Nanobody variants against a Bet v1-like protein

The surface covered by this nanobody was one face of a helix, together with neighboring loops and strands, on a Bet v1-like protein from leotiomyceta. All structures, and all judgments of whether binding rose, fell or held, were computed rather than measured. Residues are numbered sequentially along each chain, not by an antibody scheme.

Target sequence: MPDITTDVTRIIDAPIGQVWGIVTSFGAEILWFPKCVSSSLEGYGPGSVRTILWESNQWVNEVREVMLFCDPVKHHLRFQVHNKDVGETEGGIFSNIVLEDIDGKSTKFRWYGESNPLEDPVLRASLLTYVENMYADCAEAIGQKLSRK

Starting nanobody: QVQLQESGGGLVQPGSSLRLSCAASGFDFDKDYMHWVRQAPGKGPEWVSIINNDGNRTNYATSVKGRFSISRDNPSKTLYLQMNSLRPEDSAVYYCARYEFKSGSPSGGYGKAYRGQGTQVTVSS

Modelled complex:
């Protein structure tokens, strides 16, 4: 059974439409994603694949993610890791971003992941916590980007 | 070459405190998340704690939460574990650990894990 890898919820002090615009703008991550070096997009909408490069260790990290669906009525975005050496053999690694409006002024931002458990419990705990921190940093960065007054 | 060297272990009585240190070299320490893991005789390894690269986010195993505190000093490339209210079940070899991700990304999964030789903590009356 897939495990929930992380489940981060934050309140972003910005209207839901603005937050939604940022998180669904695949290919524009250079504008908001923490420590982003570059971003690009192949295709548009569901089935598109974004590539994000960011600084996080002794080298530039890379992730490729395919958009599975984007529901602007429910504010639910689902995407999957598409790196060749990860998703195909592990039953997939998935992310969901779900937004809820709070009084037209703030957004309840939830980002949760799903994947099969890693066999090594130490590596699993390390990966889950790293991803949790990255999701929280992303939520903070979005809030900072949108708080310019 | 990644090198990690733990120190600060010893034999102590229940309820005592110890502070473990881990000297790191051979990688960009202040850009990596760091971990503590432990292994008691006859048991598999147990994850203890994690700290992010800036030191402002931490997490702990349920068995040590509220008693242990992880910290880091990036200028000196040193990781710490403050262990308070030690119990006999905390007796183990403690390792600091670093993980490398495939393709430089956590979404790519793990490629390699590094840890030092460990430092022995023994809690007994």

In the starting model, the nanobody's framework residue W47 lay against V122 and A125 of the target helix, while I50 in CDR2 met the target's S126 and T129. Y33 in CDR1, with F101 and P106 in CDR3, gathered around the target's Y130. Each variant was made from and compared with the working design, meaning the best design up to that point. All replacements were in the nanobody.

K31N in CDR1 with N52Q in CDR2 was computed to be unfavorable. K31 had rested against the target's N57, and N52 had grazed the target's N133. The variant gave no reliable binding pose, so the effects of shortening one side chain and lengthening the other could not be separated.

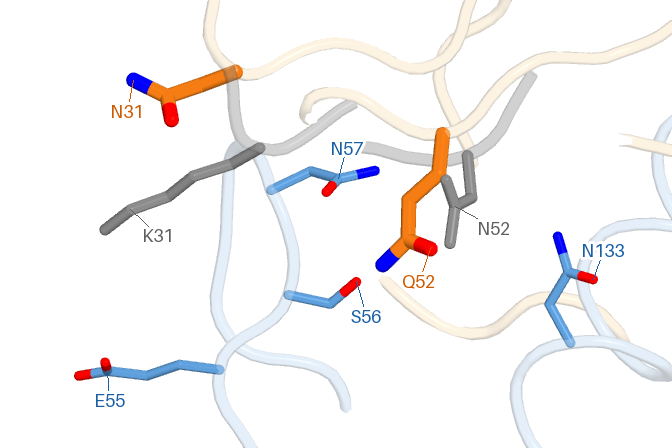
K31N and N52Q near target residues N57 and N133, with old side chains in gray, new ones in orange and target residues in blue. The close-ups each come from a single predicted structure, whose polar contacts are dashed; the text goes by what most predictions agree on, which may be fewer bonds.

The CDR3 pair S103G and S107F was computed to be favorable and entered the working design. S107 had touched the target's V81, whereas phenylalanine reached the target's I93, L127, Y130 and V131. Position 103 lost its backbone hydrogen bond with the target's E62. Elsewhere, nanobody N59 gained a hydrogen bond to target T129, and nanobody R98 lost one to target Q58. An aromatic ring covering a hydrophobic patch was a plausible source of the gain, although neither replacement was tried alone.

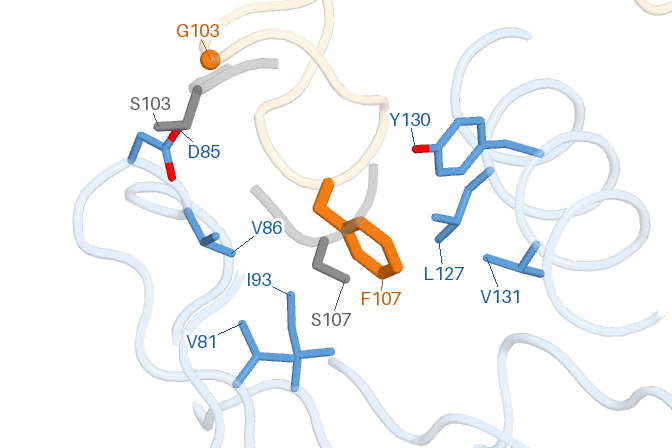
S107F and S103G, shown with target residues V81, I93, L127, Y130 and V131.

For N52L and N59F, both in CDR2, the prediction was strongly unfavorable. In the working design, N52 hydrogen-bonded to the target's N133, and N59 to the target's T129 and E132. No dependable pose emerged. Neither new side chain could form those bonds, suggesting a poor match to this polar part of the helix.

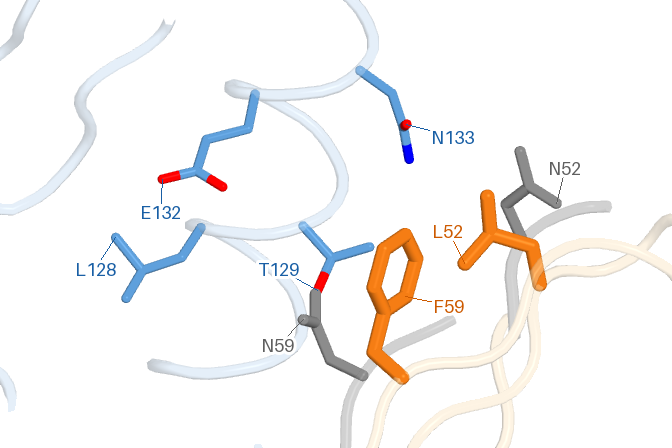
N59F and N52L beside target residues L128, T129, E132 and N133.

G109L in CDR3 was computed to be unfavorable. The glycine had only brushed the target's L123, while the leucine lay against the target's L127 with the nanobody in a different pose. The added bulk may have been hard to accommodate in the earlier arrangement.

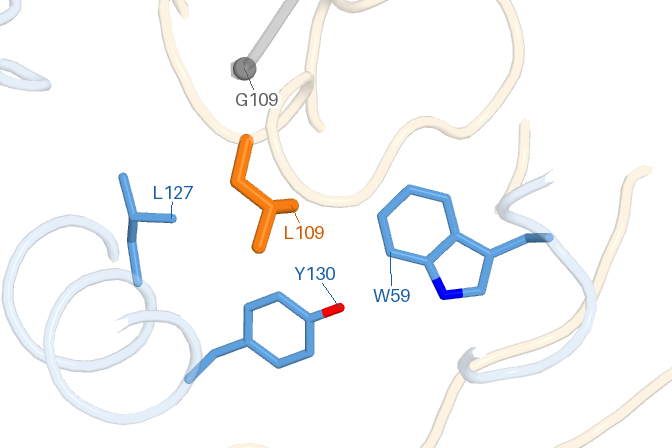
G109L with target residues W59, L127 and Y130, the old binder superimposed on the new pose.

Combining Y33K in CDR1 with G103S in CDR3 gave a strongly unfavorable prediction. Y33 had covered the target's T129 and Y130, and G103 had made no lasting contact. The variant could not be placed with confidence. Exchanging a broad ring for a flexible, charged chain probably cost packing, though the restored serine might also have contributed.

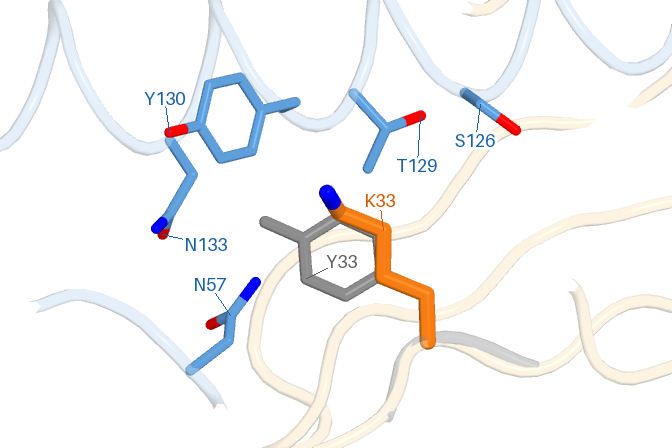
Y33K overlaid on the earlier pose, near target residues T129, Y130 and N133.

On its own, H35L in CDR1 was computed to be strongly unfavorable. The histidine had hydrogen-bonded to the target's S126, and the leucine variant had no trustworthy pose. Leucine offered the serine hydroxyl no partner, which may explain the decline.

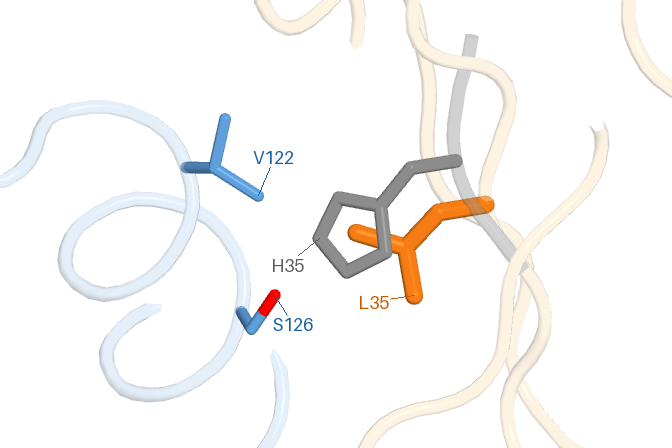
H35L next to target residues V122 and S126.

Y99L in CDR3 also came out as strongly unfavorable in the calculation. The tyrosine had leaned on the target's V122, and no convincing pose remained after its replacement. The ring may have helped seat this particular design, but that contact did little to explain the size of the effect.

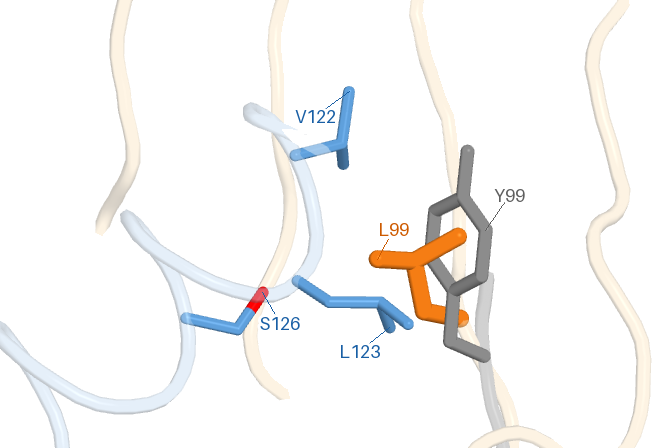
Y99L with target residues V122, L123 and S126.

N53G in CDR2 with P106F in CDR3 was computed to be highly unfavorable. N53 had scarcely reached the target's N57, whereas P106 had nestled against the target's S126, L127 and Y130. The resulting pose was uncertain. Losing a compact proline that restrained the loop seemed the likelier cause, although glycine could also have loosened CDR2.

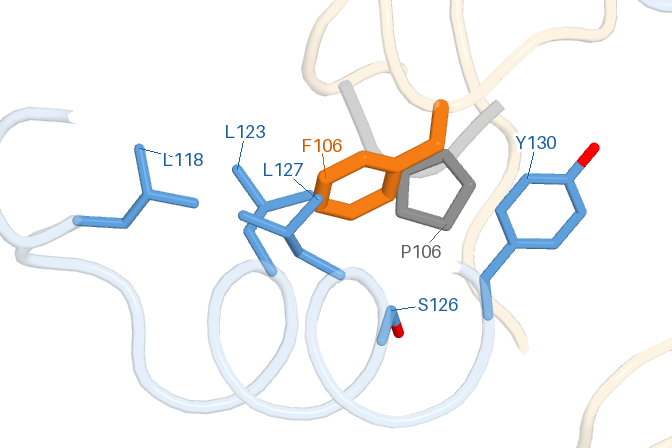
P106F among target residues L123, S126, L127 and Y130.

Pairing R57K in CDR2 with G108S in CDR3 was predicted to be strongly unfavorable. R57 had sat near the like-charged R10 of the target, but had also touched the target's E132 and hydrogen-bonded to its N133. G108 had skimmed the target's D85. Lysine would have kept the repulsion, and serine may have restricted the loop, but there was no reliable pose to support either explanation.

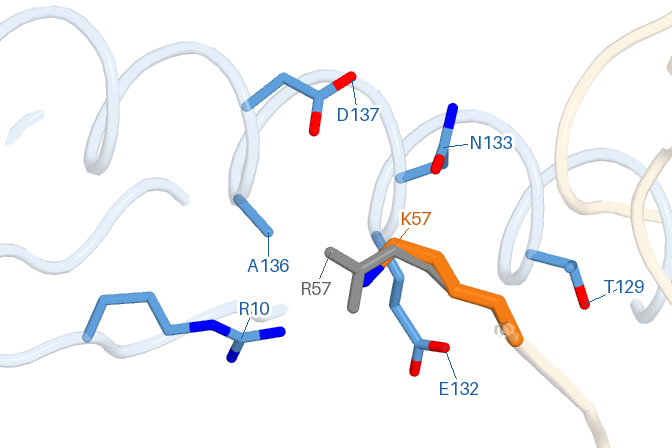
R57K overlaid on the earlier pose, with target residues R10, E132 and N133.

The computed effect of N52Y in CDR2 plus G104M in CDR3 was strongly unfavorable. N52 had hydrogen-bonded to the target's N133, and G104 had lightly touched the target's W59 and N61. The variant found no well-defined pose. Both replacements added considerable bulk, and either might have crowded the interface.

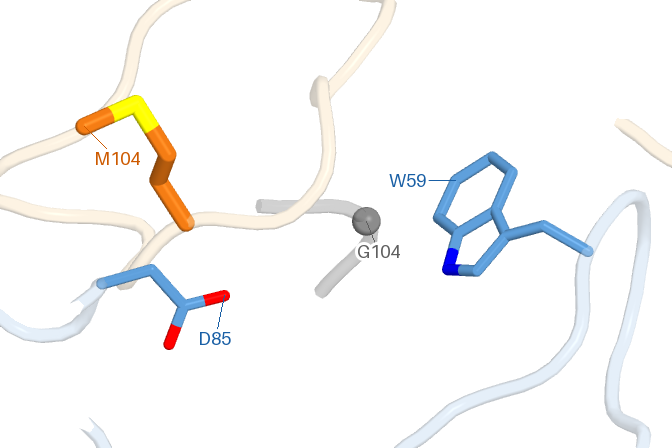
G104M overlaid on the earlier pose, near target residues W59 and D85.

Y99T and G104I, both in CDR3, were together computed to be highly unfavorable. Where tyrosine had met the target's V122, threonine also touched its L123 and hydrogen-bonded to its S126. Isoleucine, like the glycine before it, made only glancing contact around the target's W59. The pose shifted, separating nanobody K31 from target N57 and breaking the bond between nanobody N52 and target N133. Those losses may have outweighed the local gains.

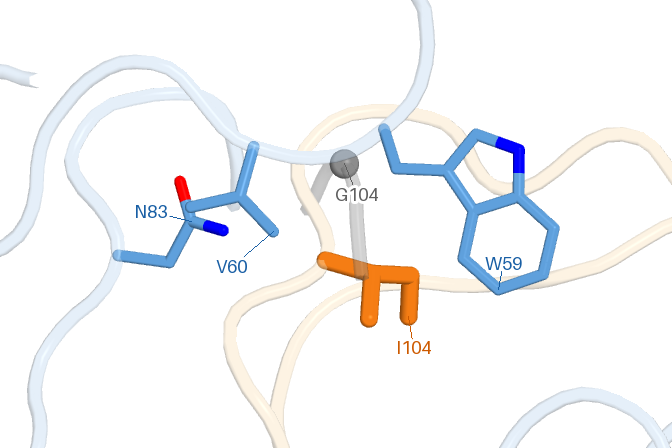
G104I with target residues W59, V60 and N83, the old binder superimposed on the new pose.

Y110L in CDR3 was computed to be favorable and was carried forward. Tyrosine had lain against the target's D120 and L123, with a hydrogen bond to the aspartate. Leucine gave up the bond, kept both neighbors and added the target's V122. A branched aliphatic side chain apparently suited the hydrophobic start of the helix better.

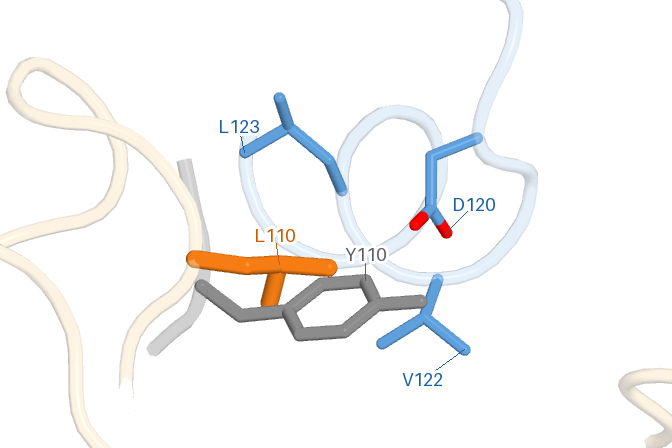
Y110L beside target residues D120, V122 and L123.

With Y33N in CDR1 and F107M in CDR3, the prediction was unfavorable. Y33 had contacted the target's N57, T129 and Y130, but asparagine only grazed T129. Methionine kept the target's V81 and Y130 and added its V63, while losing its I93, L127 and V131 and a backbone hydrogen bond to its T89. The bond from nanobody N59 to target T129 also disappeared. Reduced packing at either replaced ring could have been responsible.

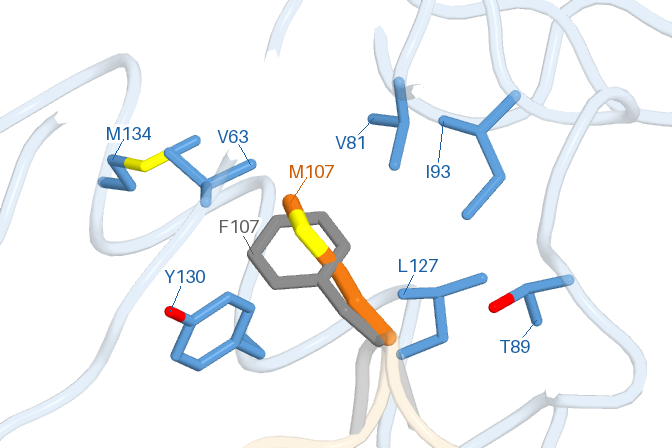
F107M among target residues V63, V81, I93, L127 and Y130.

R57I in CDR2 with Y99L in CDR3 was computed to be favorable, and both joined the working design. Isoleucine removed the positive charge near the target's R10 and lay along its T129, E132 and N133. The pose shifted, and position 99 left the target's V122 to make a backbone hydrogen bond to the target's Q58. Nanobody Y33 gained a backbone bond to the same glutamine, and nanobody F107 reached target S115. Because Y99L alone had been strongly unfavorable in an earlier design, the gain plausibly came from R57I or from the combination in this background.

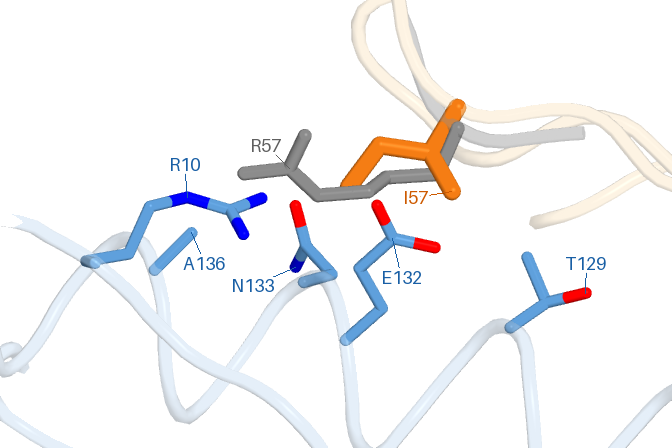
R57I near target residues R10, T129, E132 and N133.

The single CDR1 replacement Y33V was computed to be strongly unfavorable. The tyrosine had bridged the target's loop at Q58 and W59 and its helix at T129, Y130 and N133, with a hydrogen bond to N133. No credible pose was found with valine, which lacked the hydroxyl and was probably too short to span that distance.

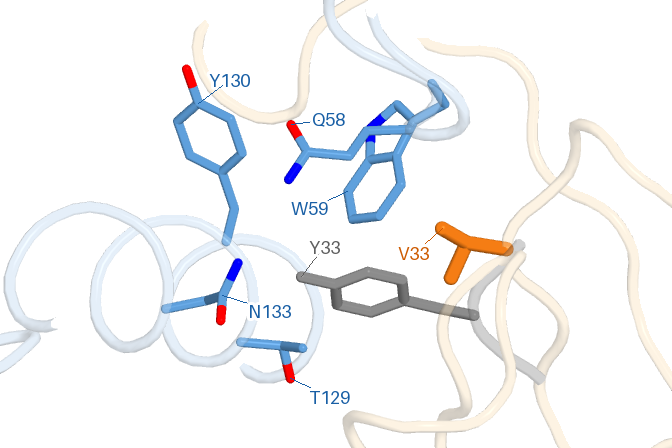
Y33V with target residues Q58, W59, T129, Y130 and N133.

When Y33V was accompanied by L110M in CDR3, the prediction was again strongly unfavorable. Valine held none of the tyrosine's contacts steadily, while methionine settled against the target's L123, which leucine had only brushed in the working design. In the shifted pose, nanobody H35 bonded to target S126, but nanobody I57 and N59 lost their respective packing and hydrogen bond with target T129. The new contacts evidently did not make up for the missing tyrosine.

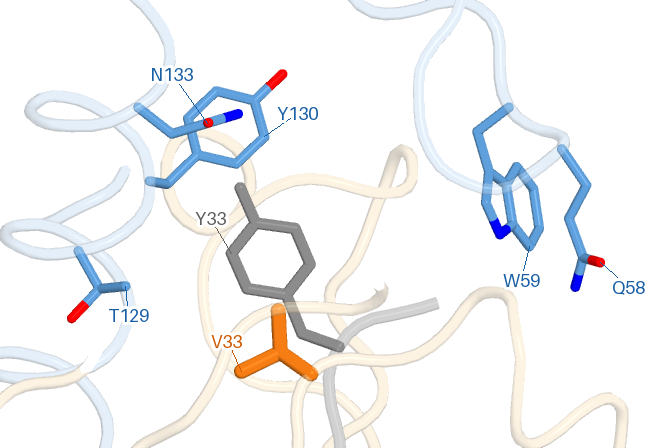
Y33V in the variant also carrying L110M, with target residues Q58, W59, T129, Y130 and N133.

The best design overall carried R57I, Y99L, S103G, S107F and Y110L. It was computed to be far more favorable than the start, and its interface was modelled with confidence.

Final nanobody: QVQLQESGGGLVQPGSSLRLSCAASGFDFDKDYMHWVRQAPGKGPEWVSIINNDGNITNYATSVKGRFSISRDNPSKTLYLQMNSLRPEDSAVYYCARLEFKGGSPFGGLGKAYRGQGTQVTVSS

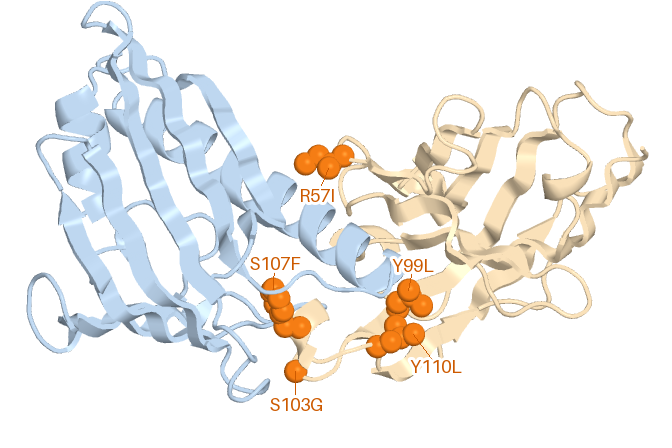
The whole final complex, with the target in pale blue, the binder in pale orange and side chains that differ from the start as orange spheres.

Overall, the predictions favored a binder that covered the target helix and reached the adjacent loop. Tyrosine at binder position 33 spanned both, and every variant that replaced it fared worse. In CDR3, the preferred design placed a compact P106 and an aromatic F101 against target W59, L123 and S126, and a large hydrophobic F107 against target I93, L118 and L127. Near the start of the helix, the binder's W47 supplied aromatic packing, and leucine was preferred to tyrosine at binder position 110.

Along the target's polar T129, E132 and N133, the models favored hydrogen-bonding asparagines at binder positions 52 and 59, with an uncharged isoleucine at 57, assessed only alongside L99. They also preferred histidine to leucine at binder position 35. They argued against smaller side chains at 33 and leucine at 109. More tentatively, because the evidence came from paired replacements, they argued against bulk at 52, 104 or 106 and against positive charge near the target's R10.